Side-chain replacements in a minibinder against a Eubacteriales acetyltransferase

The starting design is a 63-residue minibinder modelled against an acetyltransferase from Eubacteriales, a ribosomal protein N-acetylase. Every structure and outcome here is computed by structure prediction, and none is measured.

Target sequence, possibly a single domain: MKHLGTKRVETERLILRRFTIDDADAMFRNWANDPEVTKYLTWPAHPSVEVSRMVLESWVSQYDDNAVYQWAIVPRDIGEPVGSIGAVHGRDEIAMVHIGYCIGKKWWQQGITSEALAALIRFFFEEAGMNRVESRHDPHNPNSGRVMKKCGMKYEGTMRQADINNQGICDFSEYGILAEDYFGGKQAEK

Starting binder: MDEERLEIFLEYLVAALRQRSGIDPDDPDDLYEIVELRHSEIPVFDIDDLDEVVEMLREAVRE

Modelled complex:
Amino acid sequence: MKHLGTKRVETERLILRRFTIDDADAMFRNWANDPEVTKYLTWPAHPSVEVSRMVLESWVSQYDDNAVYQWAIVPRDIGEPVGSIGAVHGRDEIAMVHIGYCIGKKWWQQGITSEALAALIRFFFEEAGMNRVESRHDPHNPNSGRVMKKCGMKYEGTMRQADINNQGICDFSEYGILAEDYFGGKQAEK
Amino acid sequence: MDEERLEIFLEYLVAALRQRSGIDPDDPDDLYEIVELRHSEIPVFDIDDLDEVVEMLREAVRE
Repeated sequence: MKHLGTKRVETERLILRRFTIDDADAMFRNWANDPEVTKYLTWPAHPSVEVSRMVLESWVSQYDDNAVYQWAIVPRDIGEPVGSIGAVHGRDEIAMVHIGYCIGKKWWQQGITSEALAALIRFFFEEAGMNRVESRHDPHNPNSGRVMKKCGMKYEGTMRQADINNQGICDFSEYGILAEDYFGGKQAEK
Repeated sequence: MDEERLEIFLEYLVAALRQRSGIDPDDPDDLYEIVELRHSEIPVFDIDDLDEVVEMLREAVRE
């Protein structure tokens, strides 16, 4: 395993790239000001674009650390960020990253999050050499779990009252995929 | 401490407190949790000033 940092990743419809400070307006307008987007997250909808800019200043300052994975999700036909995806944390001793993501409500139910997540699962296994990629969600938000399942992640259990989000103390459902699942599945696909 | 950045950060803290279900603005532990979590995300003030920032948040939400 080797940390590669937030390297540009491209898919059919998407560019996954580093944020810049100039993305603050798109971030605020497209997802960060919407409490429906943040309902099951741990941070509040941004009350102003100045808050979004302050967040991006912090994120941009971190990109020289190769253990930092924070991508803007940029659909090619839109040309600006509509969400974010990246590693919330990791454990190097087991070569693990924990992925989080969010996307503006206008872009829900279009397979965009699944496309981004699938690209990062490929990146983390094939390029960074991770052994485990995981994510979790509040069971009251089942769409997040469907994204993970669609990308080949396996349901590993639901922990009761073991997390906290904007709704308060909550359950979480854990999904994970191992390198052996990823590479074994690729060969089984034919 | 940059006053302009702290004012923006206080706006963020108020939003975090108001958007979280089950938070009690009169419970100091809840206020410290909010401030500490946002500080770990965006450290705009010296952690030695934590008590002062928590009091600023307490006053801001009572207005």

The binder's first helix supplies most of the interface. Its R5, I8 and F9 gather around M54 on a target helix, while its E11, Y12, A15, A16 and Q19 follow the target loop from P44 to S48. Binder R20 and S21 reach another target loop, around N166. From the binder's second helix, R38 and E41 hydrogen bond to target T42 and S58 respectively, and binder I42 and V44, in the loop beyond, return to target M54. This design is the initial baseline, and a variant takes over that role only by ranking higher.

The first variant combines R to S at position 5 with Y to Q at position 12. Binder R5 touches target M54 and forms a salt bridge with E57, while binder Y12 lies against target P44, H46 and V51. Computed binding goes down sharply, and the binder can no longer be placed reliably. Losing the aromatic ring between the target's loop and helix is a plausible cause, though the two effects cannot be separated.

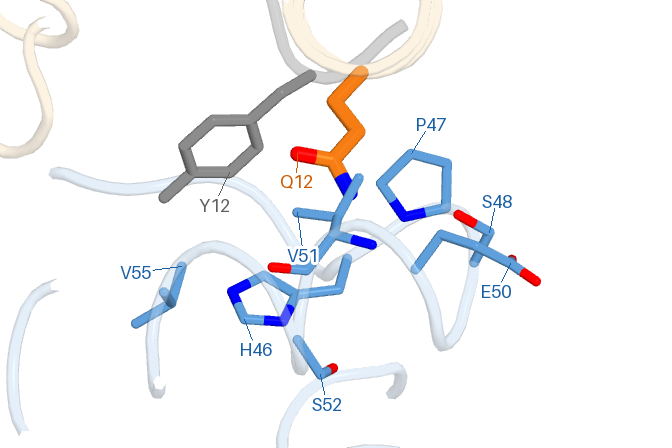
Y to Q at position 12, laid onto the earlier pose, with the old side chain gray, the new one orange and target residues including H46, P47 and V51 blue. The close-ups each come from a single predicted structure, whose polar contacts are dashed; the description keeps to bonds found in a majority of the models.

R to W at position 5 replaces the same arginine, which meets target M54 and E57. The variant ranks about level with the baseline and is not kept. Tryptophan touches both residues without forming the salt bridge, so either that exposed charge pair contributes little or the ring's packing compensates for it.

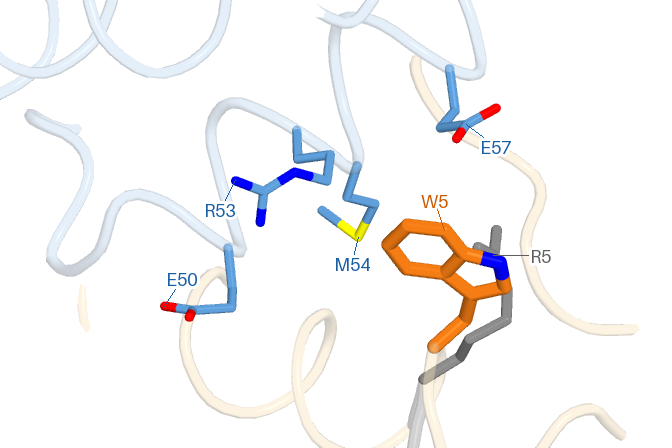
R to W at position 5, beside target M54 and E57.

S to K at position 21 alters a binder loop residue that touches target Q167 and shares a backbone-to-backbone hydrogen bond with target N166. Computed binding goes up, and K21 enters the baseline. Lysine preserves both interactions and adds a hydrogen bond to Q167. Its length and flexibility probably let it reach a polar partner that serine cannot.

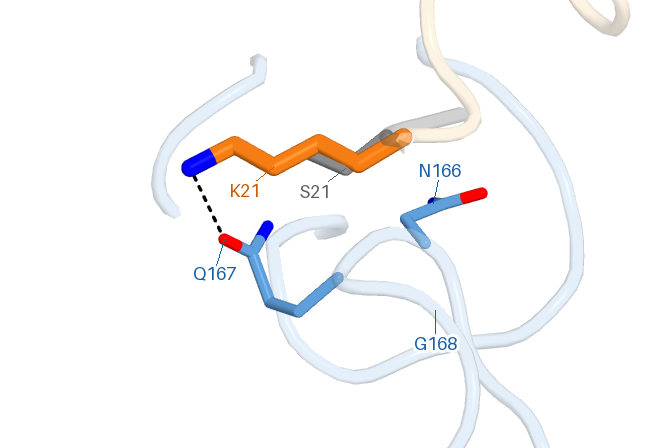
S to K at position 21, with target N166, Q167 and G168.

A to I at position 16 enlarges a first-helix side chain resting on target P44. This variant ranks lower. Isoleucine still touches only P44, while contacts shift elsewhere: binder Y12 trades target H46 for M54, and binder R38 leaves target W43. The branched side chain may be nudging the helix out of its seat.

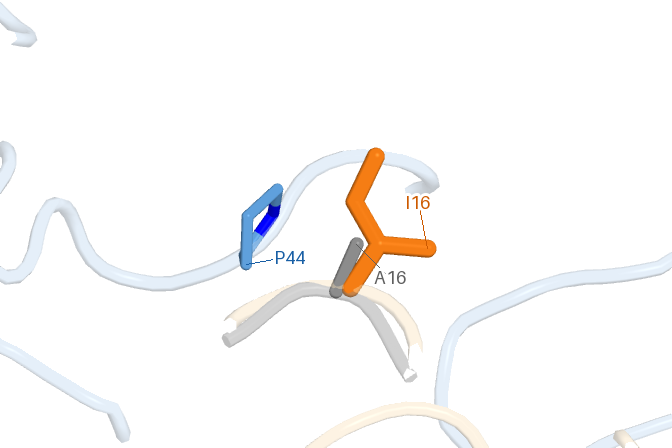
A to I at position 16, against target P44.

Q to L at position 19 removes an amide that touches target P44 and A45 and hydrogen bonds to the A45 backbone. Computed binding goes down steeply. Leucine meets target P44 and N166, the A45 bond is gone, and so are the bond from binder E11 to target S48 and the backbone bond from binder K21 to N166. The cost may come from disturbing these neighbors as much as from the local loss.

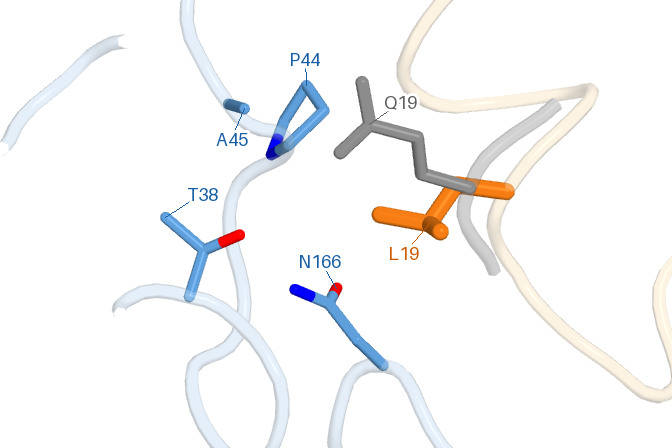
Q to L at position 19, among target P44, A45 and N166.

K to G at position 21 strips away the side chain that touches and hydrogen bonds to target Q167. The result ranks lower. Only the backbone bond to target N166 remains, which supports a contribution from the Q167 interaction. Glycine may also make the binder loop floppier.

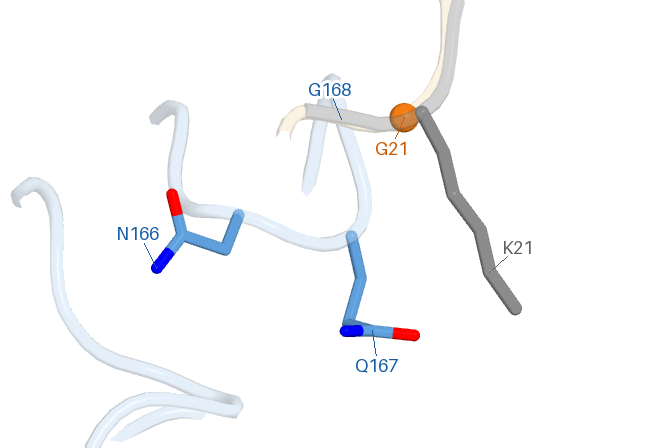
K to G at position 21, near target N166 and Q167.

The next variant pairs I to W at position 8 with A to W at position 15. Binder I8 sits against target E50, V51 and M54, and binder A15 against target P44 and P47. It ranks far lower, with no dependable arrangement of the complex. Two bulky rings on the contact face probably keep the helix from seating, although either might be enough.

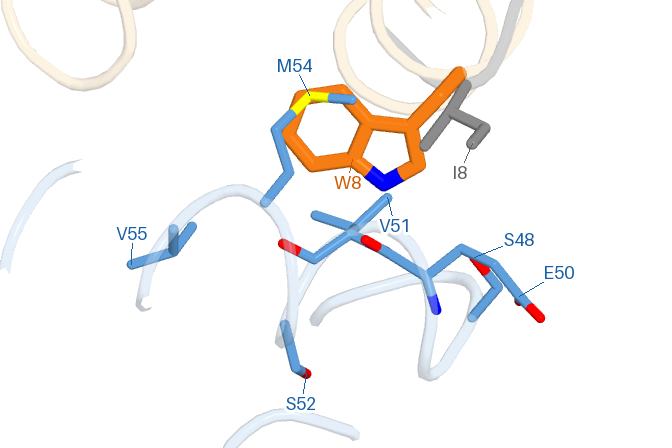
I to W at position 8, laid onto the earlier pose beside target E50, V51 and M54.

K to D at position 21 puts a short, acidic residue in place of the lysine bonded to target N166 and Q167. Computed binding goes down. Aspartate keeps the N166 backbone bond and touches Q167 but makes no hydrogen bond to it. Serine, glycine and aspartate all lack that bond and all rank below lysine, though charge could matter as well as reach.

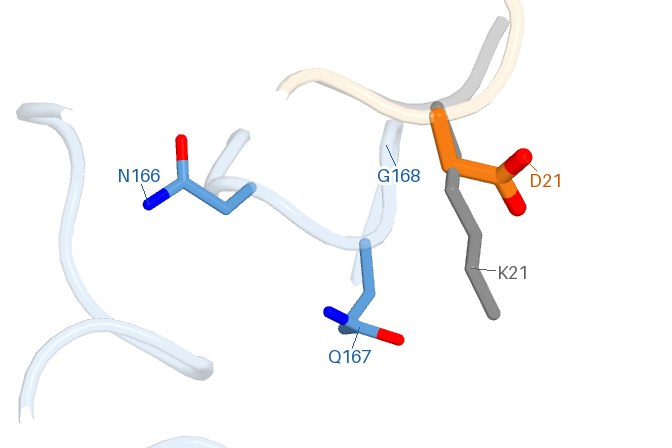
K to D at position 21, facing target N166 and Q167.

A to Y at position 16 brings an aromatic ring to the spot where alanine meets target P44. The variant ranks below the baseline. Aromatic rings often stack well on proline, yet this tyrosine finds no partner beyond P44, and binder R5 loses target M54. As with isoleucine, the site seems to have little use for added bulk.

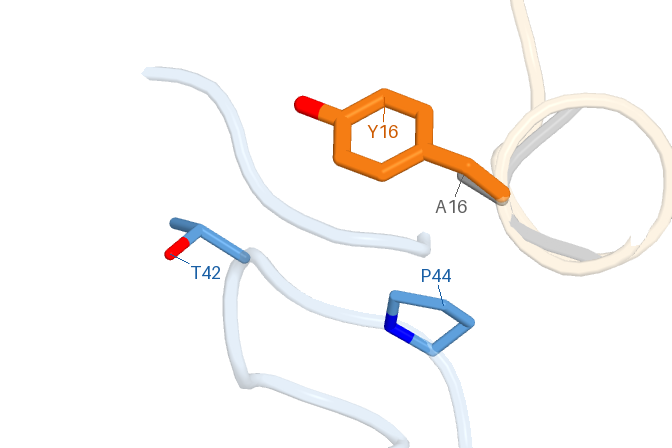
A to Y at position 16, with target T42 and P44.

I to V at position 8 comes with R to Q at position 20. In the baseline, the isoleucine touches target E50, V51 and M54, and the arginine leans on target N166. Computed binding is essentially unchanged, and neither replacement is kept. Valine retains the same partners, while glutamine hydrogen bonds to target N166 and the T42 backbone. New polar bonds need not bring a net gain, since they replace bonds to water, and here binder F9 also loses target M54.

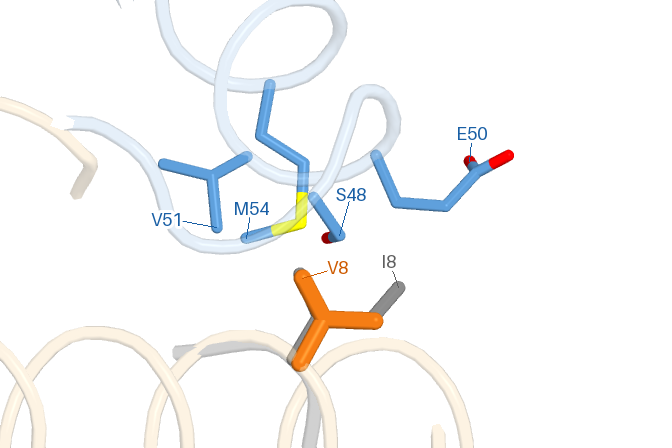
I to V at position 8, next to target E50, V51 and M54.

F to I at position 9 and A to V at position 16 change residues that touch target M54 and P44 respectively. Computed binding goes down by a wide margin. Each new side chain keeps its partner, but binder Y12 moves from target H46 to M54, and binder I42 loses M54. Valine is a reasonable suspect, given the other enlargements at position 16, but this pair does not isolate it.

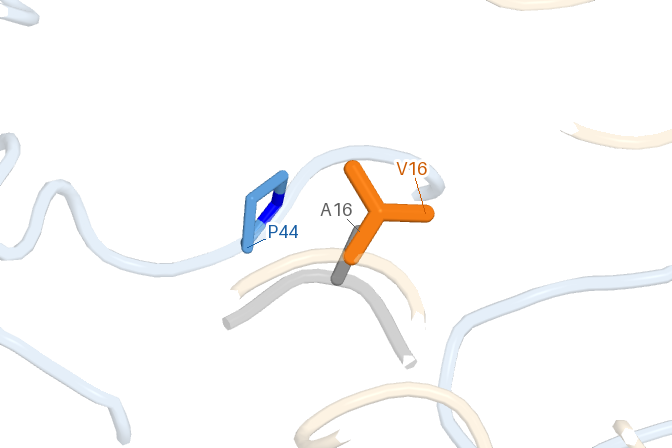
A to V at position 16, beside target P44.

Another variant joins R to M at position 38 with I to V at position 42. Binder R38 hydrogen bonds to the target T42 backbone and touches W43, while binder I42 lies on target M54 and V55. The ranking holds about steady, so the baseline stays. Methionine settles against target P44, and valine keeps both hydrophobic partners. Binder R20 picks up a bond to the target T42 backbone, perhaps covering for the one lost.

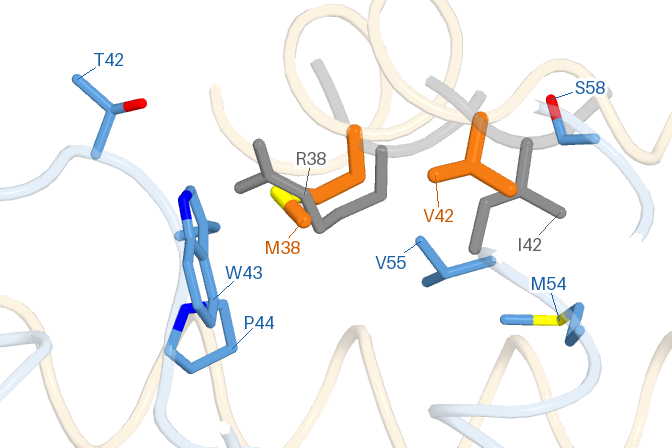
R to M at position 38 and I to V at position 42, with target T42, W43, P44, M54 and V55.

Q to V at position 19 again removes the glutamine that touches target P44 and bonds to the A45 backbone. Computed binding stays about the same, and glutamine is retained. Like leucine, valine meets target P44 and N166, and the bonds to target A45 and S48 disappear, so those losses alone cannot explain leucine's result. With valine, however, the backbone bond from binder K21 to N166 survives, suggesting that the shorter side chain leaves this loop pairing undisturbed.

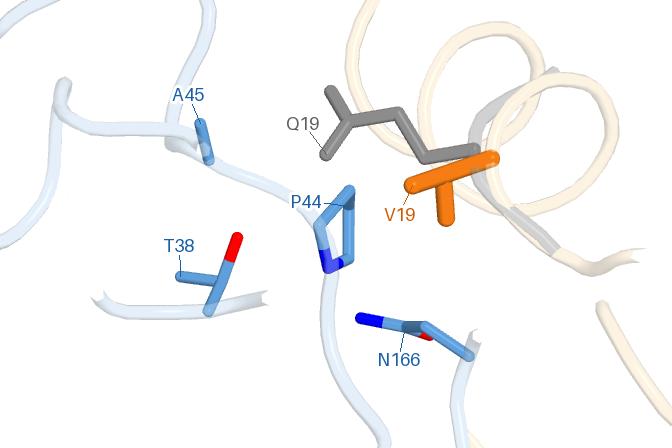
Q to V at position 19, near target P44, A45 and N166.

I to M at position 8 is combined with A to L at position 15, where the old residues face target E50, V51 and M54, and target P44 and P47, respectively. The variant ranks far lower, and its position on the target is too uncertain to read contacts from. It shares an enlarged position 15 with the double tryptophan variant, which hints at crowding near the prolines.

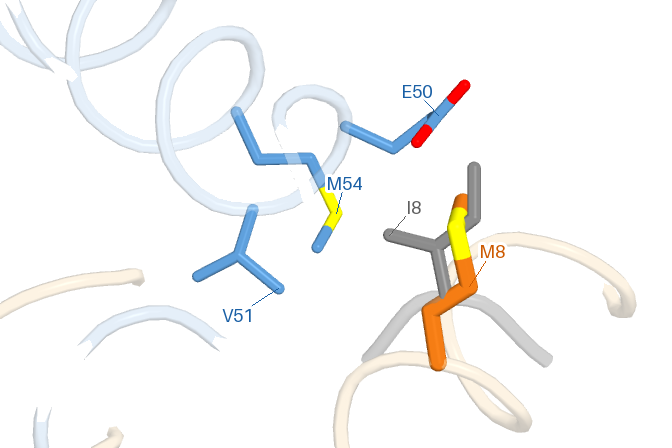
I to M at position 8, with target E50, V51 and M54.

R to L at position 20 and R to L at position 38 remove one arginine touching target N166 and another engaging target T42 and W43. Computed binding goes down heavily. The leucines touch target N166 and P44 respectively, and binder A15 slips off P44. Neither side chain can hydrogen bond to the T42 backbone, whereas both earlier variants at these positions had such a bond. Losing it may matter, as may removing two positive charges from an already acidic binder.

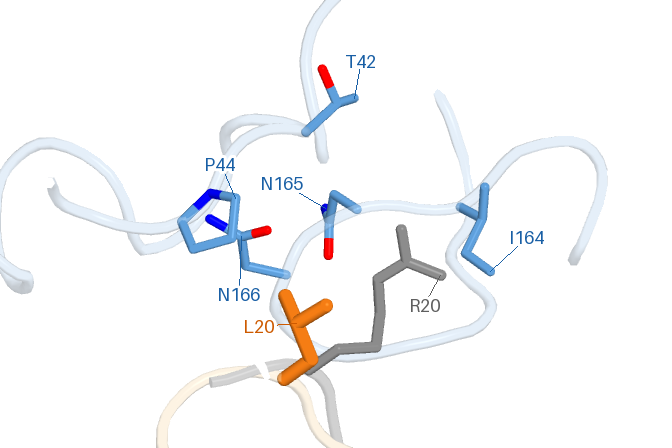
R to L at position 20, among target T42, P44, I164 and N166.

A to L at position 15, now alone, replaces the methyl group lying against target P44 and P47. It ranks far below the baseline. Leucine holds only P47, while binder I8, F9 and E11 lose target V51, M54 and P47 respectively. This replacement is sufficient for a large drop, probably because it wedges the helix away from the target loop.

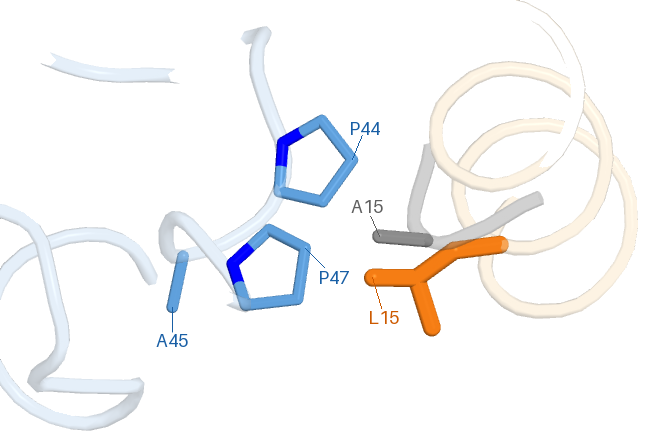
A to L at position 15, against target P44, A45 and P47.

F to Y at position 9 accompanies K to D at position 21. The phenylalanine touches target M54, and the lysine bonds to target N166 and Q167. Computed binding goes down. Tyrosine stays on M54, and aspartate again lacks the Q167 hydrogen bond. Since aspartate alone also ranks lower, little can be said about the tyrosine except that it does not make up the loss.

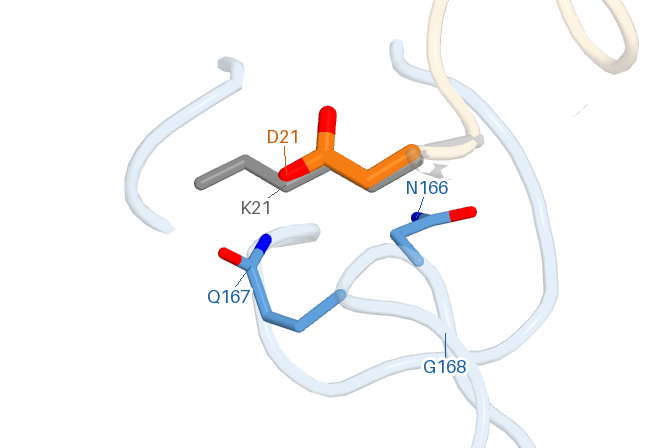
K to D at position 21, beside target N166, Q167 and G168.

F to I at position 9 and I to V at position 42 shrink two side chains that touch target M54, the second of which also touches V55. The variant ranks higher, and both replacements enter the baseline. Binder I9 only grazes M54 and binder V42 keeps just V55, while binder Y12 leaves target H46 for M54 and V55, and binder E11 gains target V51. The smaller pair may let the first helix settle closer to the target helix. Neither is tested alone, and similar shifts occur in lower-ranking variants, so the contacts explain the gain only in part.

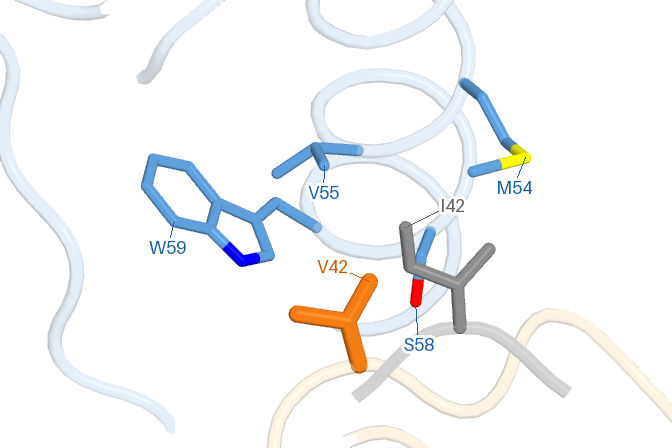
I to V at position 42, near target M54, V55, S58 and W59.

The best design overall carries F to I at position 9, S to K at position 21 and I to V at position 42. It ranks far higher than the start, and its interface is predicted with confidence.

Final binder: MDEERLEIILEYLVAALRQRKGIDPDDPDDLYEIVELRHSEVPVFDIDDLDEVVEMLREAVRE

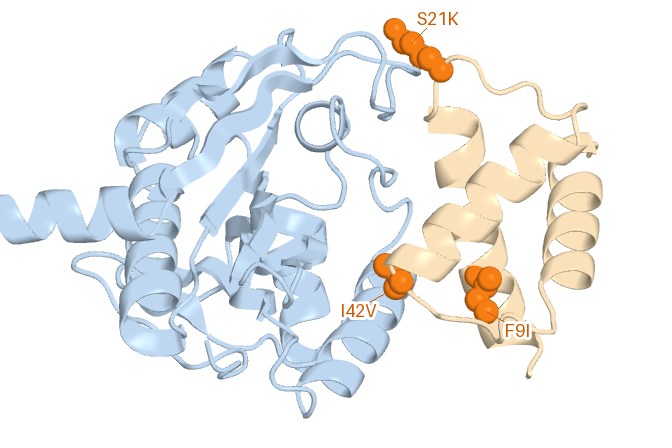
The whole final complex, with the target pale blue, the binder pale orange and the side chains that differ from the start as orange spheres.

Against this target, the predictions favor a helix that fits closely along the P44 to P47 loop, with alanine at binder positions 15 and 16. Every variant enlarging either one ranks lower, by a wide margin whenever position 15 is involved. The target's hydrophobic patch of V51, M54 and V55 is covered by a medium aliphatic residue at binder position 8 and tyrosine at 12, with isoleucine at 9 and valine at 42 favored as a pair. Binder position 5 tolerates tryptophan in place of its salt-bridging arginine.

At the polar end, the predictions favor lysine at binder position 21, bonded to target Q167 and paired through its backbone with target N166. Binder position 19 accepts glutamine or valine, and it appears useful for position 20 or 38 to offer a hydrogen bond to the target T42 backbone. For computed binding, the things to avoid are bulk facing the target prolines, leucine at 19, glycine or aspartate at 21, and leucines at 20 and 38 together.